Shaping a minibinder for a sugar transporter subunit

Our target is subunit IIB of a PTS sugar transporter from Bacillales.

Target sequence: MKTILVVCSSGLGTSLMIRLHLTSILQEIGLKAHVEQSDSSSIDLYNADLIIGARQIVAALDIAPDIERIALDSLTDKEHLRERLLASSWFQQGMGNGVDNP

We start from a helical minibinder of 94 residues: PSLFELYSNFVKAVEELLNILFEAKNGGNVEDLEERLEKIERWAYYLFDEFEEYQRLYGNEDPEIVRAIEINKKEIKSLIKEAREEIKELKRSQ

The predicted pose of the binder on its target:
């Protein structure tokens, strides 16, 4: 199962918004993933397949270039998150592997 | 407003404060940043009052969202102080 890491500024009070939207979107599209959260200094503690966060935070991360990132321009816009997720390589690879059958 | 709508507004306030802080550290326009900080600080105090009234009327209906708002409230207060100092430093450098 793939791991999605939500990266936030300190405090982590905004991460719940992203996680609520992300969990809802994953259910709607029939994909399963481990959703974790971290501040930017602890990212190396995770084996993330996809990193999601605010553009300013994600753009500044010093991580392996092969780990896919989604830079959000809005933390509260569910449709923005959905559009970025659906356009990601993570989603396209997941379409064949993770979709629940009814 | 619903608790979720209130939480969404707290997140938007954090987001704007992070934008102000980023621009202050990267040579933004001082007058624009001062005006935006004044507006967001006023809105933050309004949100704090809305949250207190919500809790008085409805209590702890959704404790996970309530906790996230409480965390955001603390972060907003800290970010306002940080943004004010960064704008002050930007102003000195000009």
């Amino acid at each position: 199962m793939k791991t999605i890491l939500v990266v936030c500024s300190s405090g982590l009070g905004t991460s719940l918004m992203i996680r609520l939207h992300l969990t809802s979107i994953l259910q709607e599209i029939g994909l399963k993933a481990h959703v974790e959260q971290s501040d930017s200094s602890s990212i190396d503690l995770y084996n993330a397949d996809l990193i999601i966060g605010a553009r300013q935070i994600v753009a500044a991360l010093d991580i392996a270039p092969d780990i896919e990132r989604i830079a959000l321009d809005s933390l509260t816009d569910k449709e923005h998150l959905r559009e970025r997720l659906l356009a990601s390589s993570w989603f396209q690879q997941g379409m064949g592997n993770g979709v629940d059958n009814p | 407003p619903s608790l979720f709508e209130l939480y969404s507004n707290f997140v938007k306030a954090v987001e704007e404060l992070l934008n102000i802080l980023f621009e202050a550290k990267n040579g933004g326009n001082v007058e624009d940043l001062e005006e935006r900080l004044e507006k967001i600080e006023r809105w933050a105090y309004y949100l704090f009052d809305e949250f207190e009234e919500y809790q008085r009327l409805y209590g702890n209906e959704d404790p996970e969202i309530v906790r996230a708002i409480e965390i955001n409230k603390k972060e907003i207060k800290s970010l306002i102080k940080e943004a004010r100092e960064e704008i002050k430093e930007l102003k000195r450098s000009q």

The site on the target centres on a loop, Ser9 to Leu12, and the helix that follows it, which begins with Gly13 and Thr14 and presents the nonpolar Leu16 and Met17. Nearby lie another helix, bearing Gln56, and a loop running from Asp73 to Thr76. The binder meets this surface with its first and third helices. Every structure and every change in binding that we discuss is computed, not measured. Each variant is built on the current lead, the best design so far, and judged against it.

Take F4Q together with A68F. The binder's Phe4 rests on target Met17, and its Ala68 on target Leu16. Would this variant bind better or worse than the starting design? Far worse, by prediction. No reliable bound arrangement emerges, so we have no new contacts to read. Lost nonpolar contact at position 4 and crowding at position 68 are both plausible causes.

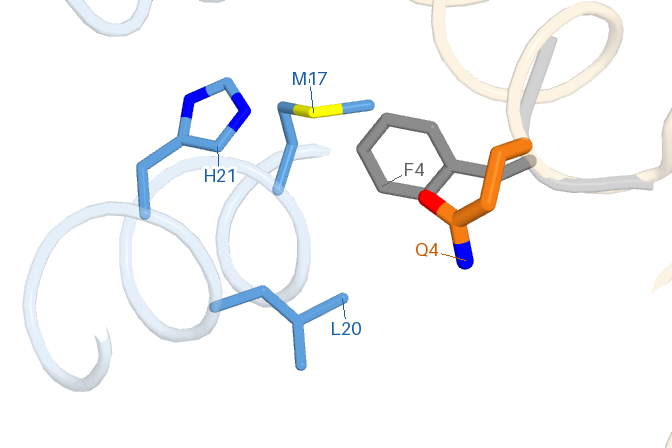
F4Q is laid onto the earlier design's pose, with the old side chain gray, the new one orange, and target Met17, Leu20 and His21 blue. In every panel, a dashed line is a polar contact in that particular model; the text goes by what most predictions agree on, which may be fewer bonds.

In the binder's first helix, Tyr7 lies against target Leu16 and Met17 and hydrogen-bonds to the backbone of Gly13 and Met17. How does Y7H stack up against the current lead? It is predicted to fall behind. Histidine keeps the packing partners and the bond to Gly13 but loses the bond to Met17, probably because it lacks tyrosine's reach.

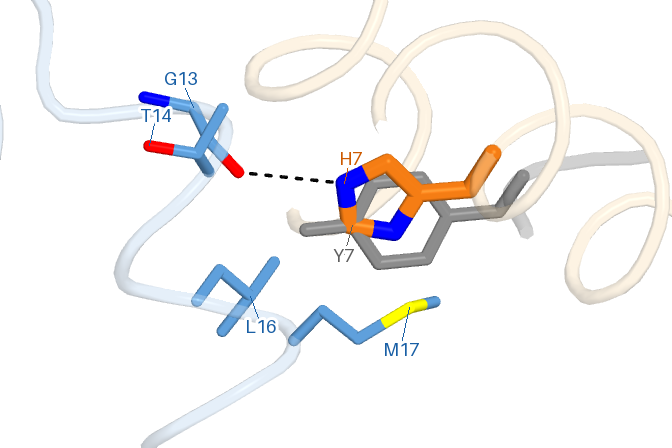
Y7H is shown with target Gly13, Thr14, Leu16 and Met17.

Now pair F4K with E75Y. Binder Phe4 touches target Met17, while Glu75, in the third helix, hydrogen-bonds to target Ser9. Is this variant a stronger binder? No, it is modelled as weaker. Lys4 finds no lasting partner, Tyr75 leans on target Ser10 without the Ser9 bond, and binder Ala68 picks up target Gly13. Either lost interaction could account for the decline.

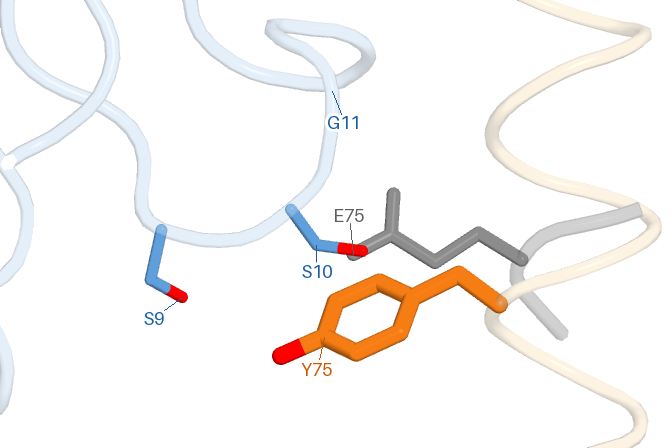
E75Y appears beside target Ser9, Ser10 and Gly11.

The binder's Asn72, also in the third helix, sits against target Gly13 and hydrogen-bonds to the backbone of Thr14. Would N72T bind better or worse? Better, the prediction says, and it becomes the current lead. Threonine only grazes those residues, while binder Leu18 gains contact with target Gln56. Perhaps a shorter side chain here lets the whole binder settle more favorably, which would be worth more than the lost bond.

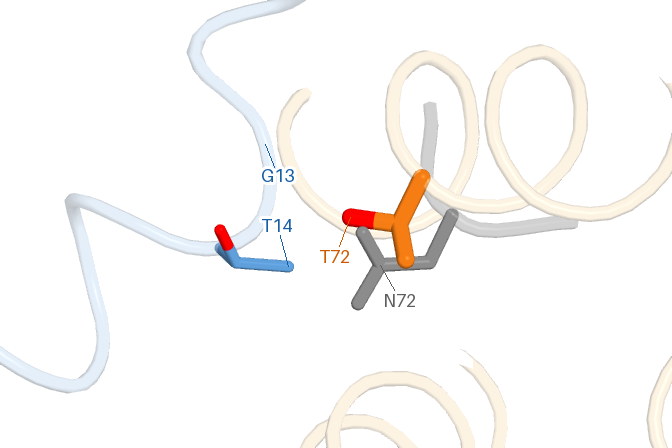
N72T is drawn with target Gly13 and Thr14.

F4G removes the binder's Phe4 side chain, which in this lead covers target Met17 and Leu20. How does the variant compare? It comes out behind in predicted binding. Glycine holds no steady contact with the target, so the likely cost is an uncovered nonpolar patch, though glycine may also loosen the helix.

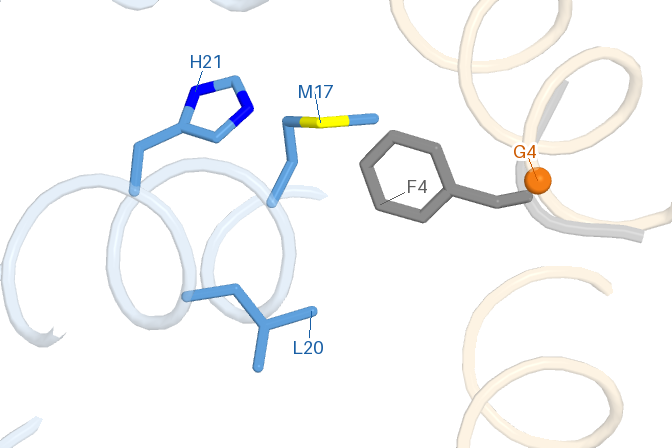
F4G is shown near target Met17, Leu20 and His21.

Consider V11Y with E75K. Binder Val11 nestles among target Thr14, Met17, Leu75 and Thr76, and binder Glu75 bonds to target Ser9. Is this a stronger binder? No, it is predicted to be far weaker, and it cannot be placed on the target with confidence. Tyrosine may be too large for valine's niche, and lysine cannot accept a hydrogen bond as glutamate can, but we cannot divide the blame.

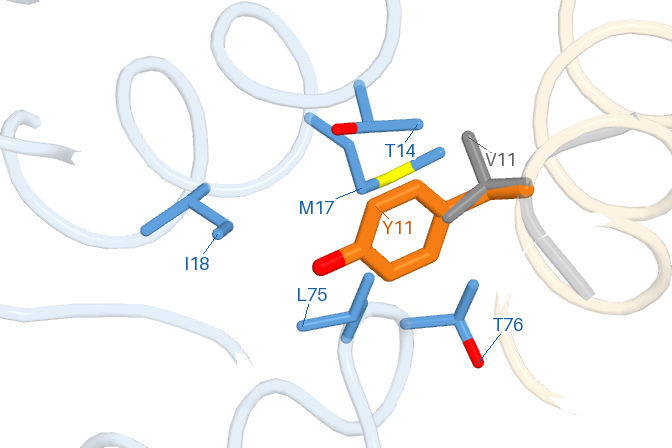
V11Y is laid onto the earlier design's pose among target Thr14, Met17, Ile18, Leu75 and Thr76.

The binder's Glu15 touches target Ser74 and hydrogen-bonds to the backbone of Leu75, while its Glu64 lies along target Leu16. Would E15A with E64T bind better or worse than the current lead? The computed answer is much worse. Ala15 hardly reaches Leu75, and Thr64 only brushes Leu16. Shortening both side chains seems to loosen the grip of both helices at once.

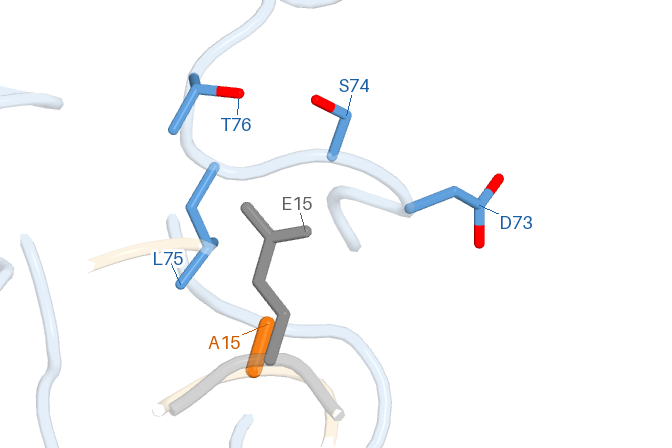
E15A appears with target Asp73, Ser74, Leu75 and Thr76.

Next come E15N and F22W, both in the first helix. Binder Glu15 meets target Ser74 and Leu75 as before, and binder Phe22 rests on target Gln56. Where does this variant stand? Ahead, by prediction, so both swaps carry forward. Asn15 packs against Leu75 and hydrogen-bonds to the backbone of target Asp73 and Leu75, while Trp22 stays on Gln56. An amide can both donate and accept hydrogen bonds, which may suit this loop, although the larger ring could contribute too.

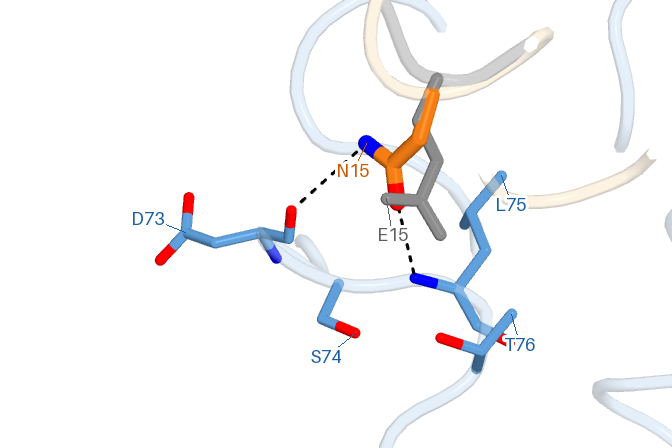
E15N is drawn beside the target loop from Asp73 to Thr76.

Suppose we combine F4W and I71T. Binder Phe4 contacts target Met17, and Ile71, in the third helix, covers target Gly11 and Gly13. Is the variant stronger? No, it is expected to bind about as well, and the lead stands. Trp4 spreads over target Met17, Leu20 and His21, and Thr71 keeps the glycines. Either the wider contact adds little or the swaps offset each other.

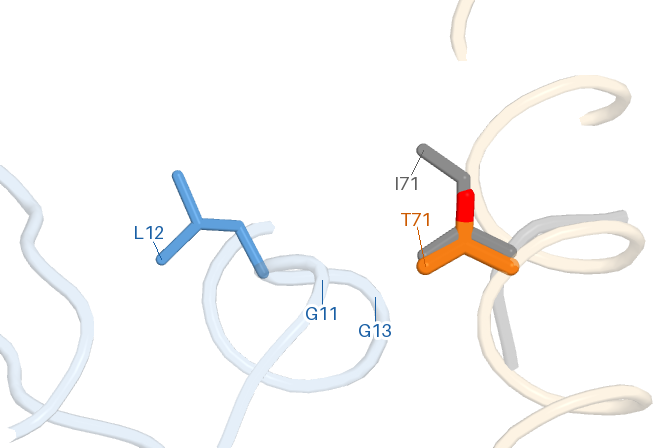
I71T is shown with target Gly11, Leu12 and Gly13.

The binder's Thr72 just skims target Gly13 and Thr14, and its Lys74 has no regular partner on the target. Would T72D with K74A bind better or worse? Worse, as modelled. Asp72 packs against Gly13 and regains the backbone bond to Thr14, binder Ala68 also meets Gly13, and Ala74 stays out of contact. Burying a charge may cost more than the bond repays, though K74A could matter as well.

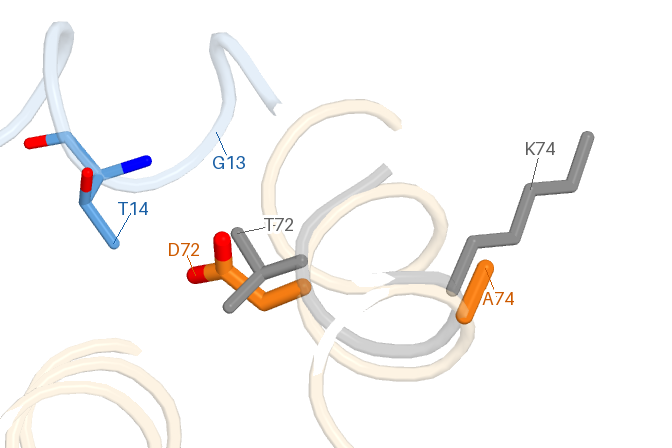
T72D and K74A appear with target Gly13 and Thr14.

F4M replaces the binder's ring on target Met17 with a flexible nonpolar chain. How does it stack up against the current lead? Roughly level in the prediction, so Phe4 stays. Met4 touches target Met17 and Leu20. Set beside the glycine result, this suggests that the position needs nonpolar bulk, which need not be aromatic.

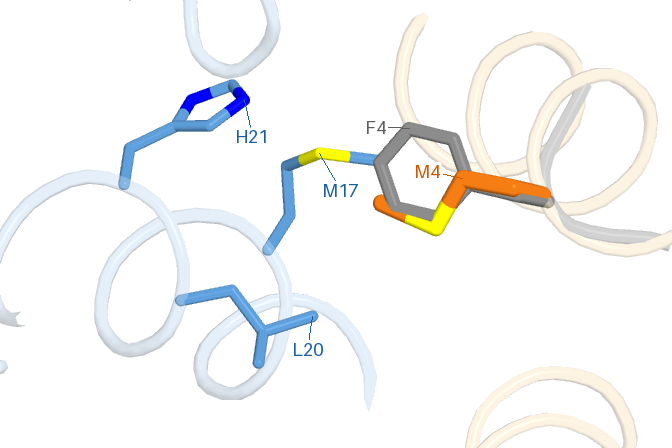
F4M is drawn with target Met17, Leu20 and His21.

Now take Y7L with I65V. Binder Tyr7 bonds to the target backbone at Gly13 and Met17 and lies on Leu16 and Met17, while binder Ile65 only grazes Leu16. Is this a stronger binder? No, it is computed to be far weaker, with no trustworthy bound structure. Leucine's side chain cannot make tyrosine's hydrogen bonds, a likely contributor, but the valine's share is unknown.

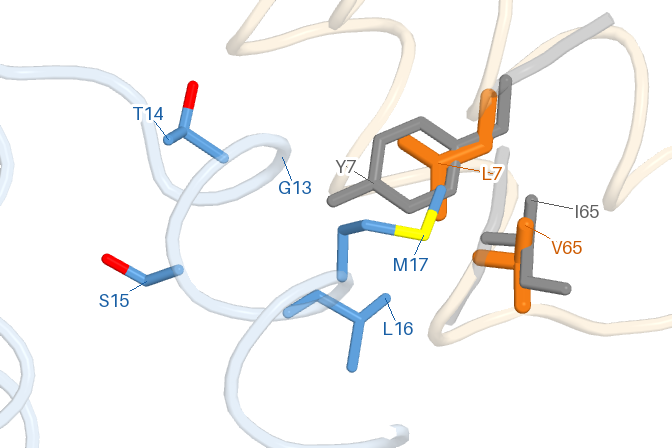
Y7L and I65V are laid onto the earlier design's pose beside target Gly13 through Met17.

The binder's Leu18 presses on target Gln56, and its Ile71 on target Gly11 and Gly13. Would L18Q with I71G bind better or worse? Far worse, by prediction. Gln18 merely skims target Ala54, Gln56, Ile57 and Leu75, and Gly71 scarcely reaches Gly13. Binder Thr72 now rests on target Gly13 and Thr14, but binder Asn19 loses its hydrogen bond to Gln56. Removing nonpolar support from both helices probably changes how the binder sits.

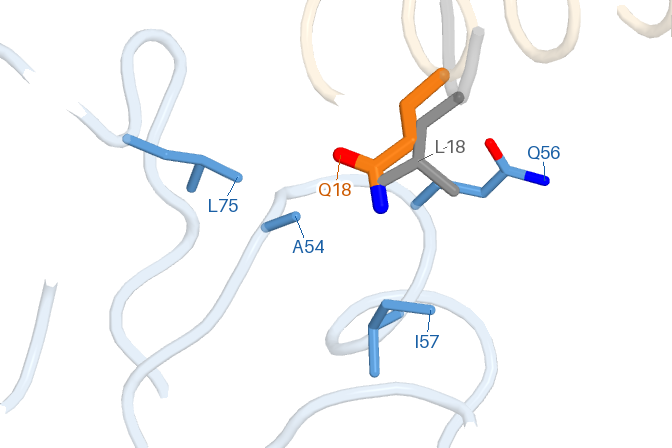
L18Q is shown among target Ala54, Gln56, Ile57 and Leu75.

E23D and L79K alter the binder's first and third helices, where neither Glu23 nor Leu79 steadily touches the target. How does this variant compare? It is predicted to come out ahead and becomes the current lead. Asp23 remains out of contact, and Lys79 only brushes target Ser9. Elsewhere, binder Asn19 gains a hydrogen bond to target Arg55, and binder Trp22 reaches target Ala59. The effect may be indirect, since the swapped residues' own contacts do not explain it.

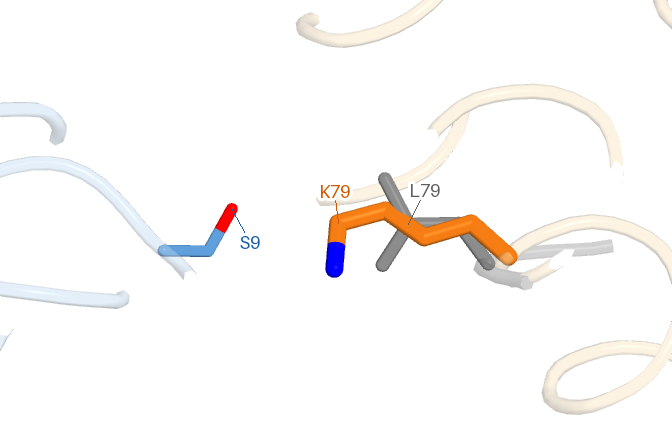
L79K appears with target Ser9.

Try Y7L with I71N. Binder Tyr7 still has its backbone bonds and its packing on target Leu16 and Met17, and binder Ile71 still covers target Gly11 and Gly13. Is the variant stronger? No, the prediction is weaker binding. Leu7 touches Gly13, Leu16 and Met17 without hydrogen bonds, while Asn71 meets target Gly11 and Leu12 and bonds to the Leu12 backbone. Binder Val11 gains Gly13, and binder Ala68 loses Leu16. As with histidine, lost bonding at position 7 is a reasonable suspect, though here it is not isolated.

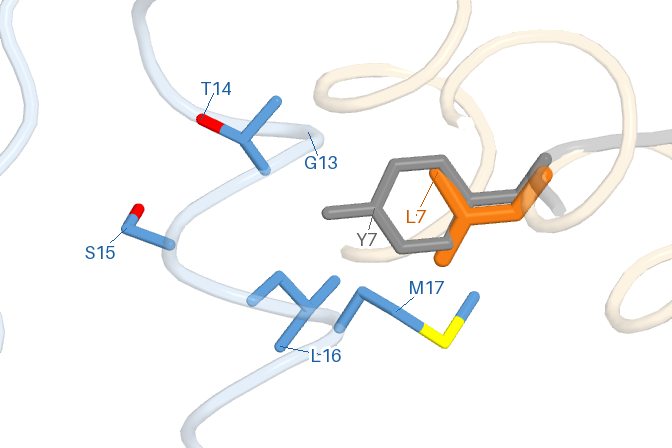
Y7L is drawn with target Gly13, Thr14, Ser15, Leu16 and Met17.

The binder's Asn15 touches target Leu75 and bonds to the backbone of Asp73 and Leu75. Would N15H bind better or worse? Worse, as computed. Histidine lies against target Asp73, Ser74 and Leu75 but trades the backbone bonds for a bond to target Gln56. The binder also loses Asn19's bond to target Arg55, Trp22's contact with target Ala59 and a salt bridge from Glu64 to target Arg19. The ring may fit the loop less well and nudge the whole interface.

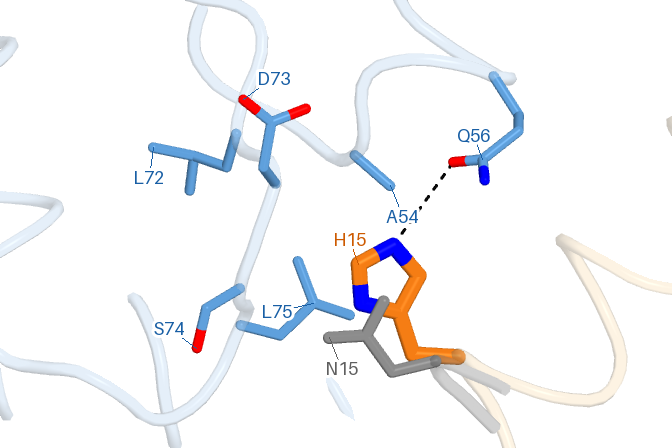
N15H is shown with target Ala54, Gln56 and Leu72 through Leu75.

I71V trims a carbon from the binder's Ile71, which lies over target Gly11 and Gly13. How does it stack up? Roughly level in predicted binding, so the lead is unchanged. Valine keeps the same partners, suggesting that a smaller branched side chain is enough to cover them.

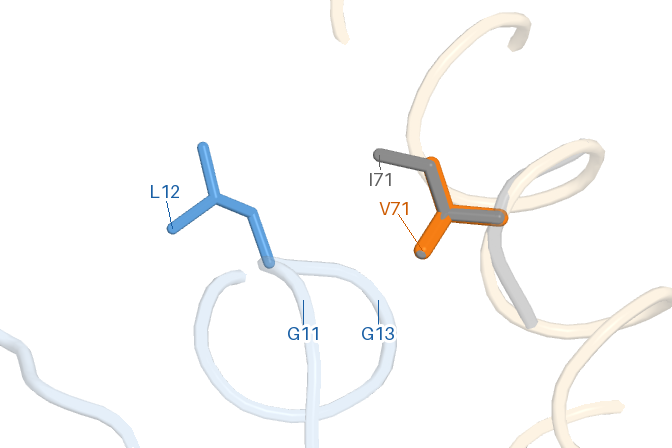
I71V appears beside target Gly11, Leu12 and Gly13.

The best design overall carries E15N, F22W, E23D, N72T and L79K. It is predicted to bind far better than the starting design, and its interface is modelled with confidence.

Final sequence: PSLFELYSNFVKAVNELLNILWDAKNGGNVEDLEERLEKIERWAYYLFDEFEEYQRLYGNEDPEIVRAIEITKKEIKSKIKEAREEIKELKRSQ

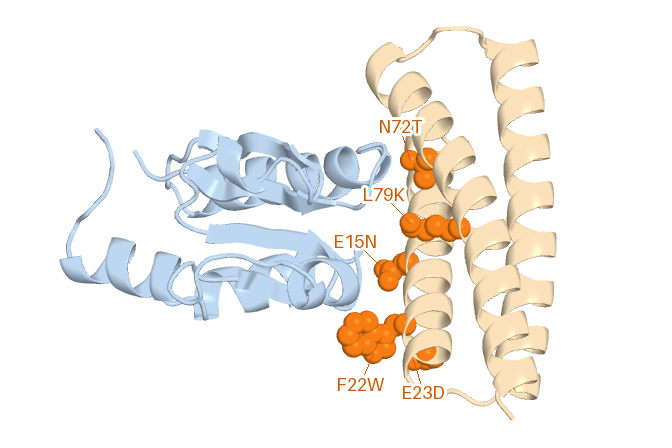
The whole final complex shows the target in pale blue and the binder in pale orange, with side chains that differ from the start as orange spheres.

So what does this target want from a binder? Along the binder's first helix, the predictions favor nonpolar bulk at position 4 against target Met17, and tyrosine at 7, which combines packing with hydrogen bonds to the target backbone. The best design keeps compact valines at 11 and 14 against target Thr14. At 15, asparagine is favored for bonding to the backbone of target Asp73 and Leu75, while binder Leu18, Asn19 and Trp22 gather around target Gln56.

Along the third helix, the predictions favor a branched side chain such as isoleucine or valine at 71, over the target's glycines, and threonine at 72. Binder Glu64 and Ala68 stay against target Leu16, with Glu64 also pairing with target Arg19, and binder Glu75 bonds to target Ser9. The evidence for these, as for the binder's Asp23 and Lys79, comes only from paired swaps.

The predictions argue against stripping position 4, replacing Tyr7 or putting histidine at 15. Less certainly, they also argue against large rings at 11 or 68, a charge at 72, and giving up the packing at 18 and 71 together. Position 72 adds a caution: a hydrogen bond in a model does not by itself mean stronger predicted binding.